# Design review: an antibody Fv against a Congzhengia helix-hairpin-helix protein

The target is a helix-hairpin-helix domain-containing protein from Congzhengia.

Target sequence: MQNVNRSVIMQPENDVTFDQPQPEAVQSAVPQVININTATKEELMLLSGIGADKAEKIIEYREKEPFKKPKDITKVKGIGEKTYEALADKICVE

Starting Fv, with its heavy chain (HC) and light chain (LC) each numbered sequentially: VH: QVQLQQSGAEVKKPGSSVKVSCKASGGNFRNNDISWVRQAPGQGLEWMGGIAPYDGTANYAQKFQGRVTITADESTSTAYMELSSLRSEDTAVYYCAQSQQYIVVFEYWGKGTLVTVSS VL: SYVLTQPPSASGTPGQRVAISCSGSNSNDGLYPLHWYQQLPGAAPKLLIYSASNRASGVPDRFSGSNSGTSASLAISRLQSEDEADYYCAAYDQSSKRWVFGGGTKVTVL

Modelled complex:
Amino acid sequence: MQNVNRSVIMQPENDVTFDQPQPEAVQSAVPQVININTATKEELMLLSGIGADKAEKIIEYREKEPFKKPKDITKVKGIGEKTYEALADKICVE
Amino acid sequence: QVQLQQSGAEVKKPGSSVKVSCKASGGNFRNNDISWVRQAPGQGLEWMGGIAPYDGTANYAQKFQGRVTITADESTSTAYMELSSLRSEDTAVYYCAQSQQYIVVFEYWGKGTLVTVSS
Amino acid sequence: SYVLTQPPSASGTPGQRVAISCSGSNSNDGLYPLHWYQQLPGAAPKLLIYSASNRASGVPDRFSGSNSGTSASLAISRLQSEDEADYYCAAYDQSSKRWVFGGGTKVTVL
């Protein structure tokens, strides 16, 4: 049974990086967590409460100084504690 | 993985109401939002409204404000859409669609419920 | 409120590239977040492209999305017969907390 060819290649994190873009095992087509240091404007706007203006402000802030922890998003004008609390488990910095 | 199971097809008379259900499985119901999108025969997709089960907040498209009520029952992991004062123009397939709480994209869709309004 | 405008139809022969536009009306907030959904005949819609350019899991790489100025575009390269479907753009208006779908584009493979 040779269907395992893909399985063997994809099982280990041992250099088979295509293992990451994995077939039907993925539970969601959309990221569970958004990296606020690397996400595009369009990806940031996936976050409820983050419109075009706030997404641009996030990018402007991180271009000056990368976010060191998720809560640092509150340093961006227009993003406060209530917004952070809603998004806390949906954002990351790494 | 998430599955959305919708109630069966219905035939209704003008002036009556219909209530369509959408049962979610495979995820945490409370942490996922459910929207309702309809499609009349030969027509495009039309968003009707949605609900966040976490706090029960519902939002409606302006066109349907006053005629549609969207609710969620956490104990059965089921969302409901009730459309009142039905007219022939309400003949459509009604889809439920799911997004993660605070992530604004429809990731999963039900198979649709045909509602036919005729005398 | 937003209106998203798509051409009603597009066509191509197998192997060609087809592109579909999506543009917003009167809105100064743009088309974000904008997504593309595919609806095969007789089927429910499915997510194809999210946030303008990101393919959903399992979507072939011949589907691509882009955003250029005031419009978004879905492109299908190496067109195949199974790509014959209706395609919808959709955007979320953060201020009103409402969704808008485009009118849809029927892609025909000749």

All structures and outcomes here are computed rather than measured, and real binding may differ.

## Round 1: HC V105->T

HC V105, in CDR-H3, rests against target V30 and L46. The prediction for threonine: a much worse binder. The model cannot place the variant reliably. Threonine is about the size of valine, so the likely cost is a hydroxyl on a hydrophobic patch. The starting design remains the template, the best design so far and the base for each new round.

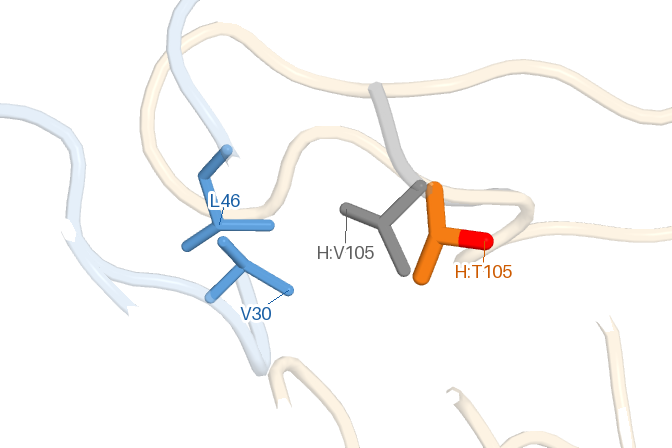
HC V105->T overlaid on the template's pose, with the old side chain gray, the new one orange and target V30 and L46 blue. Dashes in these pictures mark polar contacts in a single prediction; the description keeps to bonds found in a majority of the models.

## Round 2: HC Q100->I, HC V104->F and LC Y50->I

In CDR-H3, HC Q100 touches target Q32 and hydrogen-bonds to K90, while HC V104 lies against target L46 and S48 and pairs backbones with L46. Framework residue LC Y50 covers target V30, P31 and L46. One would expect this variant to bind far more weakly than the template, which stays. No dependable pose emerges. Lost polar contact, crowding and a missing aromatic ring are all possible causes.

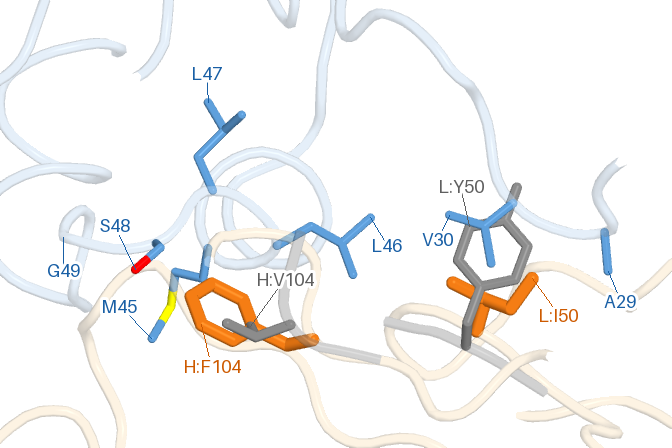
HC V104->F and LC Y50->I overlaid on the template's pose near target V30, L46 and S48.

## Round 3: LC S51->H

LC S51, in CDR-L2, sits against target E42 and E43 and hydrogen-bonds to the E42 backbone. Histidine is worth noting because it sharply impairs predicted binding, and it is dropped. Its placement is uncertain, but the ring probably needs more room than this site offers.

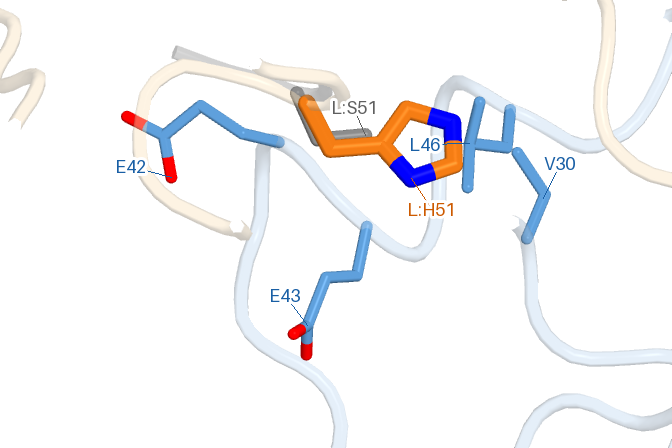
LC S51->H overlaid on the template's pose near target E42, E43 and L46.

## Round 4: LC Y32->Q

LC Y32, in CDR-L1, leans on target E42 and M45. With glutamine, the model gives a worse binder, so tyrosine stays. The new contacts are unresolved, though a flexible amide plausibly covers the methionine less well than a ring.

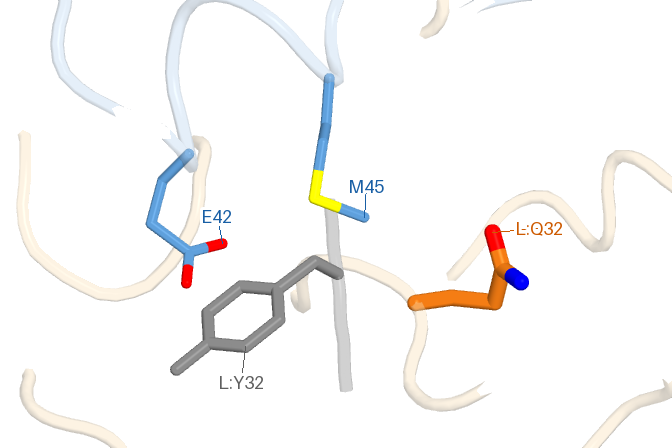
LC Y32->Q beside target E42 and M45.

## Round 5: LC Y50->D

This replacement removes the LC ring lying over target V30, P31 and L46. The variant is expected to bind much more weakly, and the template stands. The model settles on no clear pose, perhaps because a short, charged side chain is costly to bury against these nonpolar residues.

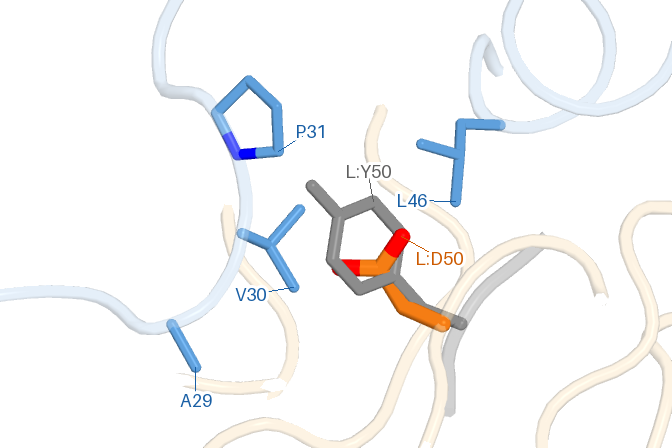
LC Y50->D overlaid on the template's pose near target V30, P31 and L46.

## Round 6: LC N54->R

LC N54, in CDR-L2, touches and hydrogen-bonds to target E43. Arginine deserves a look because it improves predicted binding, and it enters the template. It still lies against E43 and now forms a salt bridge with it, a charge pairing that likely explains the gain.

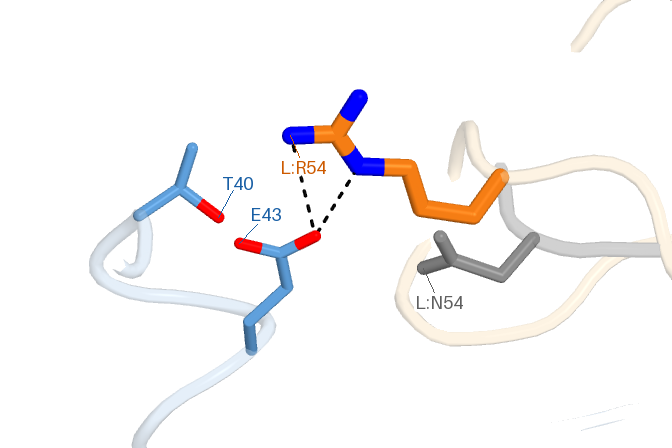
LC N54->R beside target T40 and E43.

## Round 7: HC Q101->K, HC Y102->G and LC L31->D

In CDR-H3, HC Q101 grazes target K90, while HC Y102 contacts target S48 and A86 and pairs backbones with S48. LC L31, in CDR-L1, has no lasting contact. The computed result: a much better binder, and the new template.

HC G102 keeps the backbone bond, HC K101 brushes target E85, A86 and K90, and LC D31 just reaches target G51 and A52. The pose shifts, pairing the backbones of LC S57 and target A29. Shedding the tyrosine may let the loop settle, but no single replacement can take the credit.

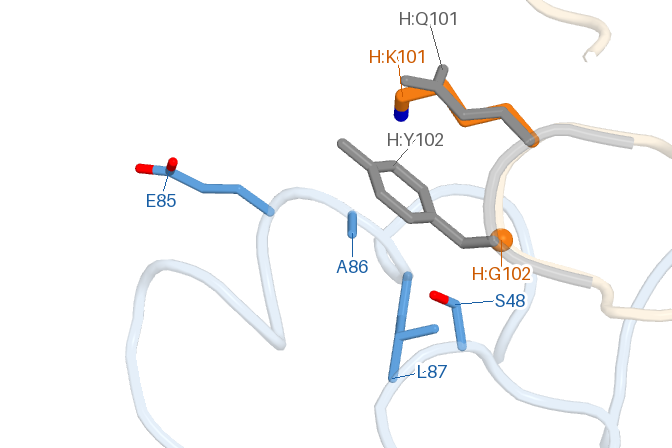
HC Y102->G and HC Q101->K near target S48, E85 and A86, with the earlier binder overlaid on the new pose.

## Round 8: HC F106->I

HC F106 belongs to CDR-H3 but makes no sustained contact with the target. One would expect the isoleucine variant to bind more tightly, and it becomes the template. Isoleucine also stays off the target, yet the pose moves. HC Q100 gains a bond to the target P31 backbone, and LC S51 meets target L46 as HC V105 leaves it. Direct contacts do not explain the gain, which may come from the loop's shape.

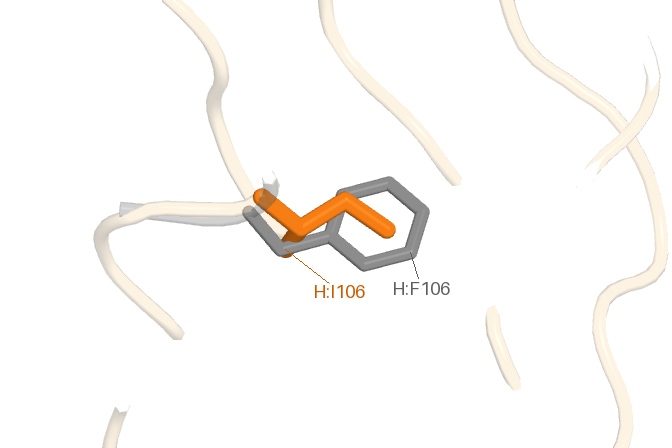
HC F106->I, with the earlier binder overlaid on the new pose and no target residue near enough to draw.

## Round 9: LC Q94->M

LC Q94, in CDR-L3, hydrogen-bonds to the target backbone at M45, L47, G49 and I50. Methionine is notable because it greatly weakens modelled binding, and it is not kept. It touches target G49 and I50 without those bonds, probably leaving backbone groups short of a polar partner.

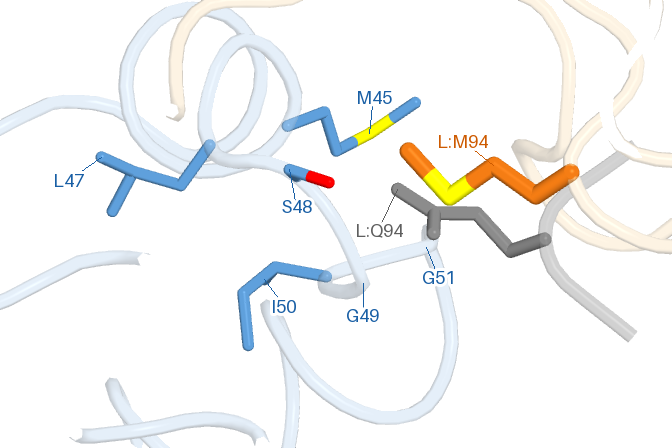
LC Q94->M beside target M45 and L47 through G51.

## Round 10: HC Q100->Y

In the template, HC Q100 hydrogen-bonds to target S28 and the P31 backbone and rests on K90. The prediction for tyrosine: a worse binder, so glutamine stays. In a shifted pose, the ring lies against target Q32 and makes neither bond. Added surface apparently does not make up for the amide.

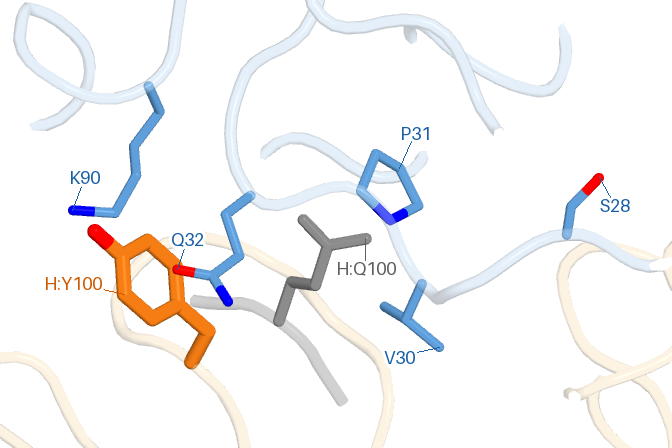
HC Q100->Y among target S28, P31, Q32 and K90.

## Round 11: HC G102->D

HC G102 meets target S48 through a backbone hydrogen bond. The aspartate variant is expected to bind far more weakly and is set aside. It docks differently, with the aspartate bonding to the target backbone from G80 to T83. Those bonds belong to another pose, which suggests that the acid fits the original site poorly or is drawn to a competing one.

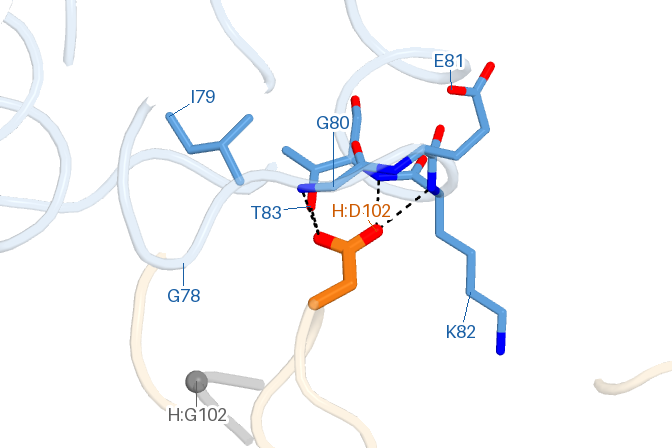
HC G102->D near target G78 through T83, with the template overlaid on the new pose.

## Round 12: HC G102->A

Alanine adds just a methyl to the same HC glycine, the backbone partner of target S48. It is worth a look because it leaves predicted binding about level, and the template keeps glycine. The S48 bond survives a shift in pose, so the position seems to have room for a small, neutral side chain.

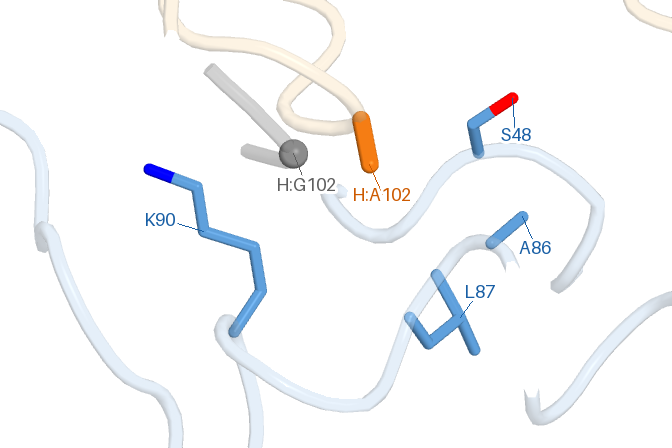
HC G102->A beside target S48, A86, L87 and K90.

## Round 13: HC Q100->E

Glutamate puts a charge on the HC side chain that bonds to target S28 and P31 and touches K90. The modelled outcome: a worse binder, leaving the template unchanged. HC E100 forms a salt bridge with target K90 and a hydrogen bond with Q32, but loses the earlier bonds. A carboxylate cannot donate a hydrogen bond to the P31 carbonyl, which may outweigh the new charge pair.

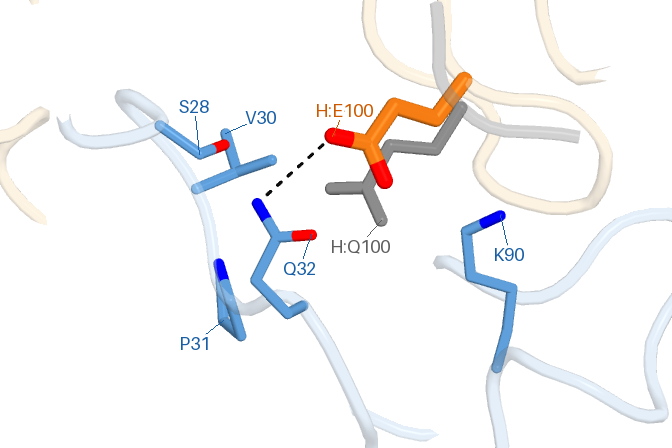
HC Q100->E among target S28, P31, Q32 and K90.

## Round 14: LC Q94->D

LC Q94 lies along target S48 to I50 and bonds to the backbone of M45, L47, G49 and I50. One would expect the aspartate variant to bind more tightly, and it becomes the template. It keeps only the G49 bond, while a shift in pose lets LC Y50 bond to target S28 and HC Q100 to target K90. The short carboxylate may suit the loop's backbone NH groups, or the gain may come from the repositioning.

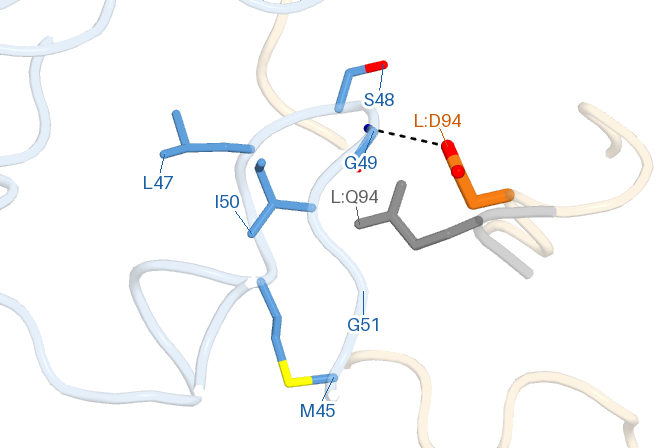
LC Q94->D beside target M45 and L47 through G51.

## Round 15: HC I103->F, LC Y50->W and LC R54->H

HC I103, in CDR-H3, touches target K90. LC Y50 covers target S28 to P31 and L46, bonding to S28 and A29, and LC R54 pairs with target E43. The combination is of interest because it hardly moves predicted binding, and the template stands.

HC F103 additionally reaches target V30, I34, L46 and L47. LC W50 still covers the hydrophobic patch but lacks tyrosine's hydrogen bonds, and LC H54 trades the salt bridge for a hydrogen bond to target E42. Gains and losses may cancel, though the separate effects are unknown.

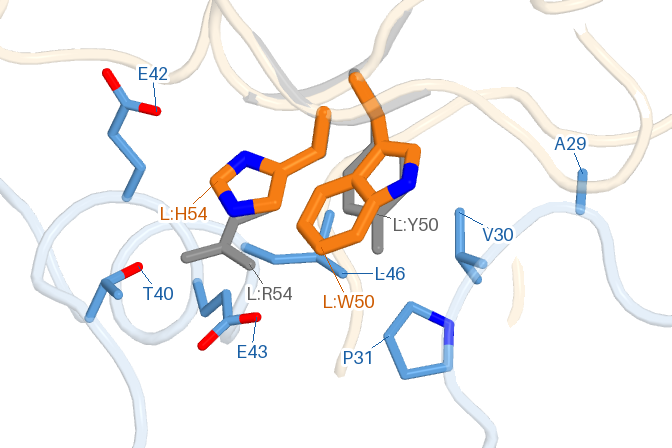
LC Y50->W and LC R54->H near target V30, E42, E43 and L46, with the template overlaid on the new pose.

## Round 16: HC V105->F, LC S53->T and LC D94->N

HC V105 contacts target V30, LC S53 in CDR-L2 skims target E42, and LC D94 bonds to the target G49 backbone. The prediction for this set: a much worse binder, which is not adopted. HC F105 touches target V30 and L46, LC T53 has no stable contact, and LC N94 only grazes target S48 and G49. Extra bulk or the lost G49 bond could be responsible, but the round cannot separate them.

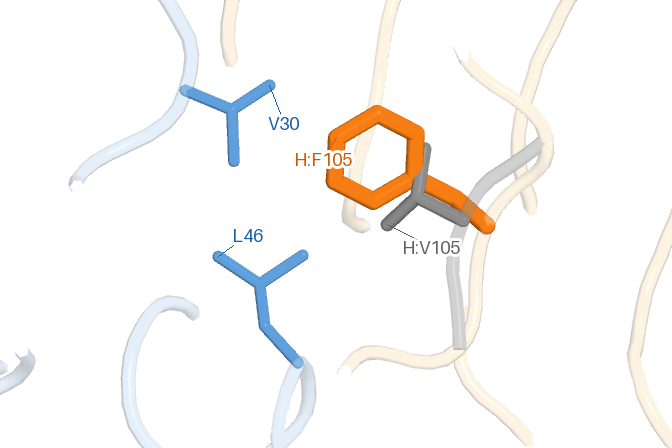
HC V105->F near target V30 and L46, with the template overlaid on the new pose.

## The resulting design

The best design is the round 14 template, predicted to bind far better than the start and modelled with a confident interface. It carries HC Q101->K, HC Y102->G, HC F106->I, LC L31->D, LC N54->R and LC Q94->D.

Its sequence: VH: QVQLQQSGAEVKKPGSSVKVSCKASGGNFRNNDISWVRQAPGQGLEWMGGIAPYDGTANYAQKFQGRVTITADESTSTAYMELSSLRSEDTAVYYCAQSQKGIVVIEYWGKGTLVTVSS VL: SYVLTQPPSASGTPGQRVAISCSGSNSNDGDYPLHWYQQLPGAAPKLLIYSASRRASGVPDRFSGSNSGTSASLAISRLQSEDEADYYCAAYDDSSKRWVFGGGTKVTVL

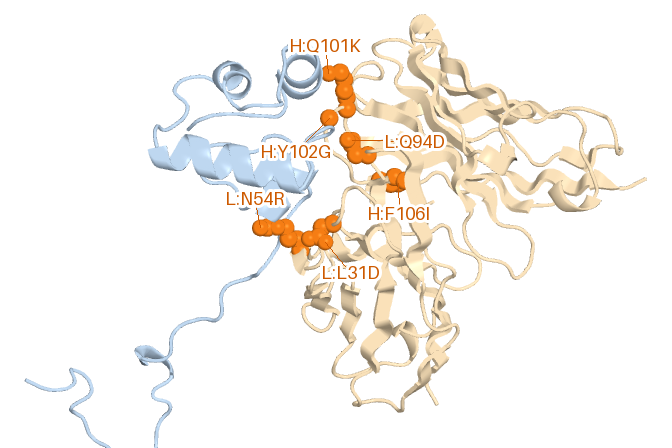
The final complex, with the target pale blue, the binder pale orange and side chains changed from the start as orange spheres.

## What this target wants from a binder

The predictions favor nonpolar cover over target V30, P31 and L46, supplied chiefly by HC V104, HC V105 and the ring of LC Y50. Beside this patch, HC G102 and HC V104 pair backbones with target S48 and L46, and glycine or alanine serves about equally at HC 102.

Around that core, they favor glutamine at HC 100, arginine at LC 54 facing target E43, and a hydrogen-bond acceptor at LC 94 facing target G49, with aspartate the best tried. Isoleucine is preferred to phenylalanine at HC 106 despite making no steady contact.

They argue against threonine at HC 105, aspartate at LC 50 or HC 102, histidine at LC 51, glutamine at LC 32, methionine at LC 94, and tyrosine or glutamate at HC 100. A new contact alone is a poor guide to predicted binding, so weigh it against the bonds it displaces and any change in pose.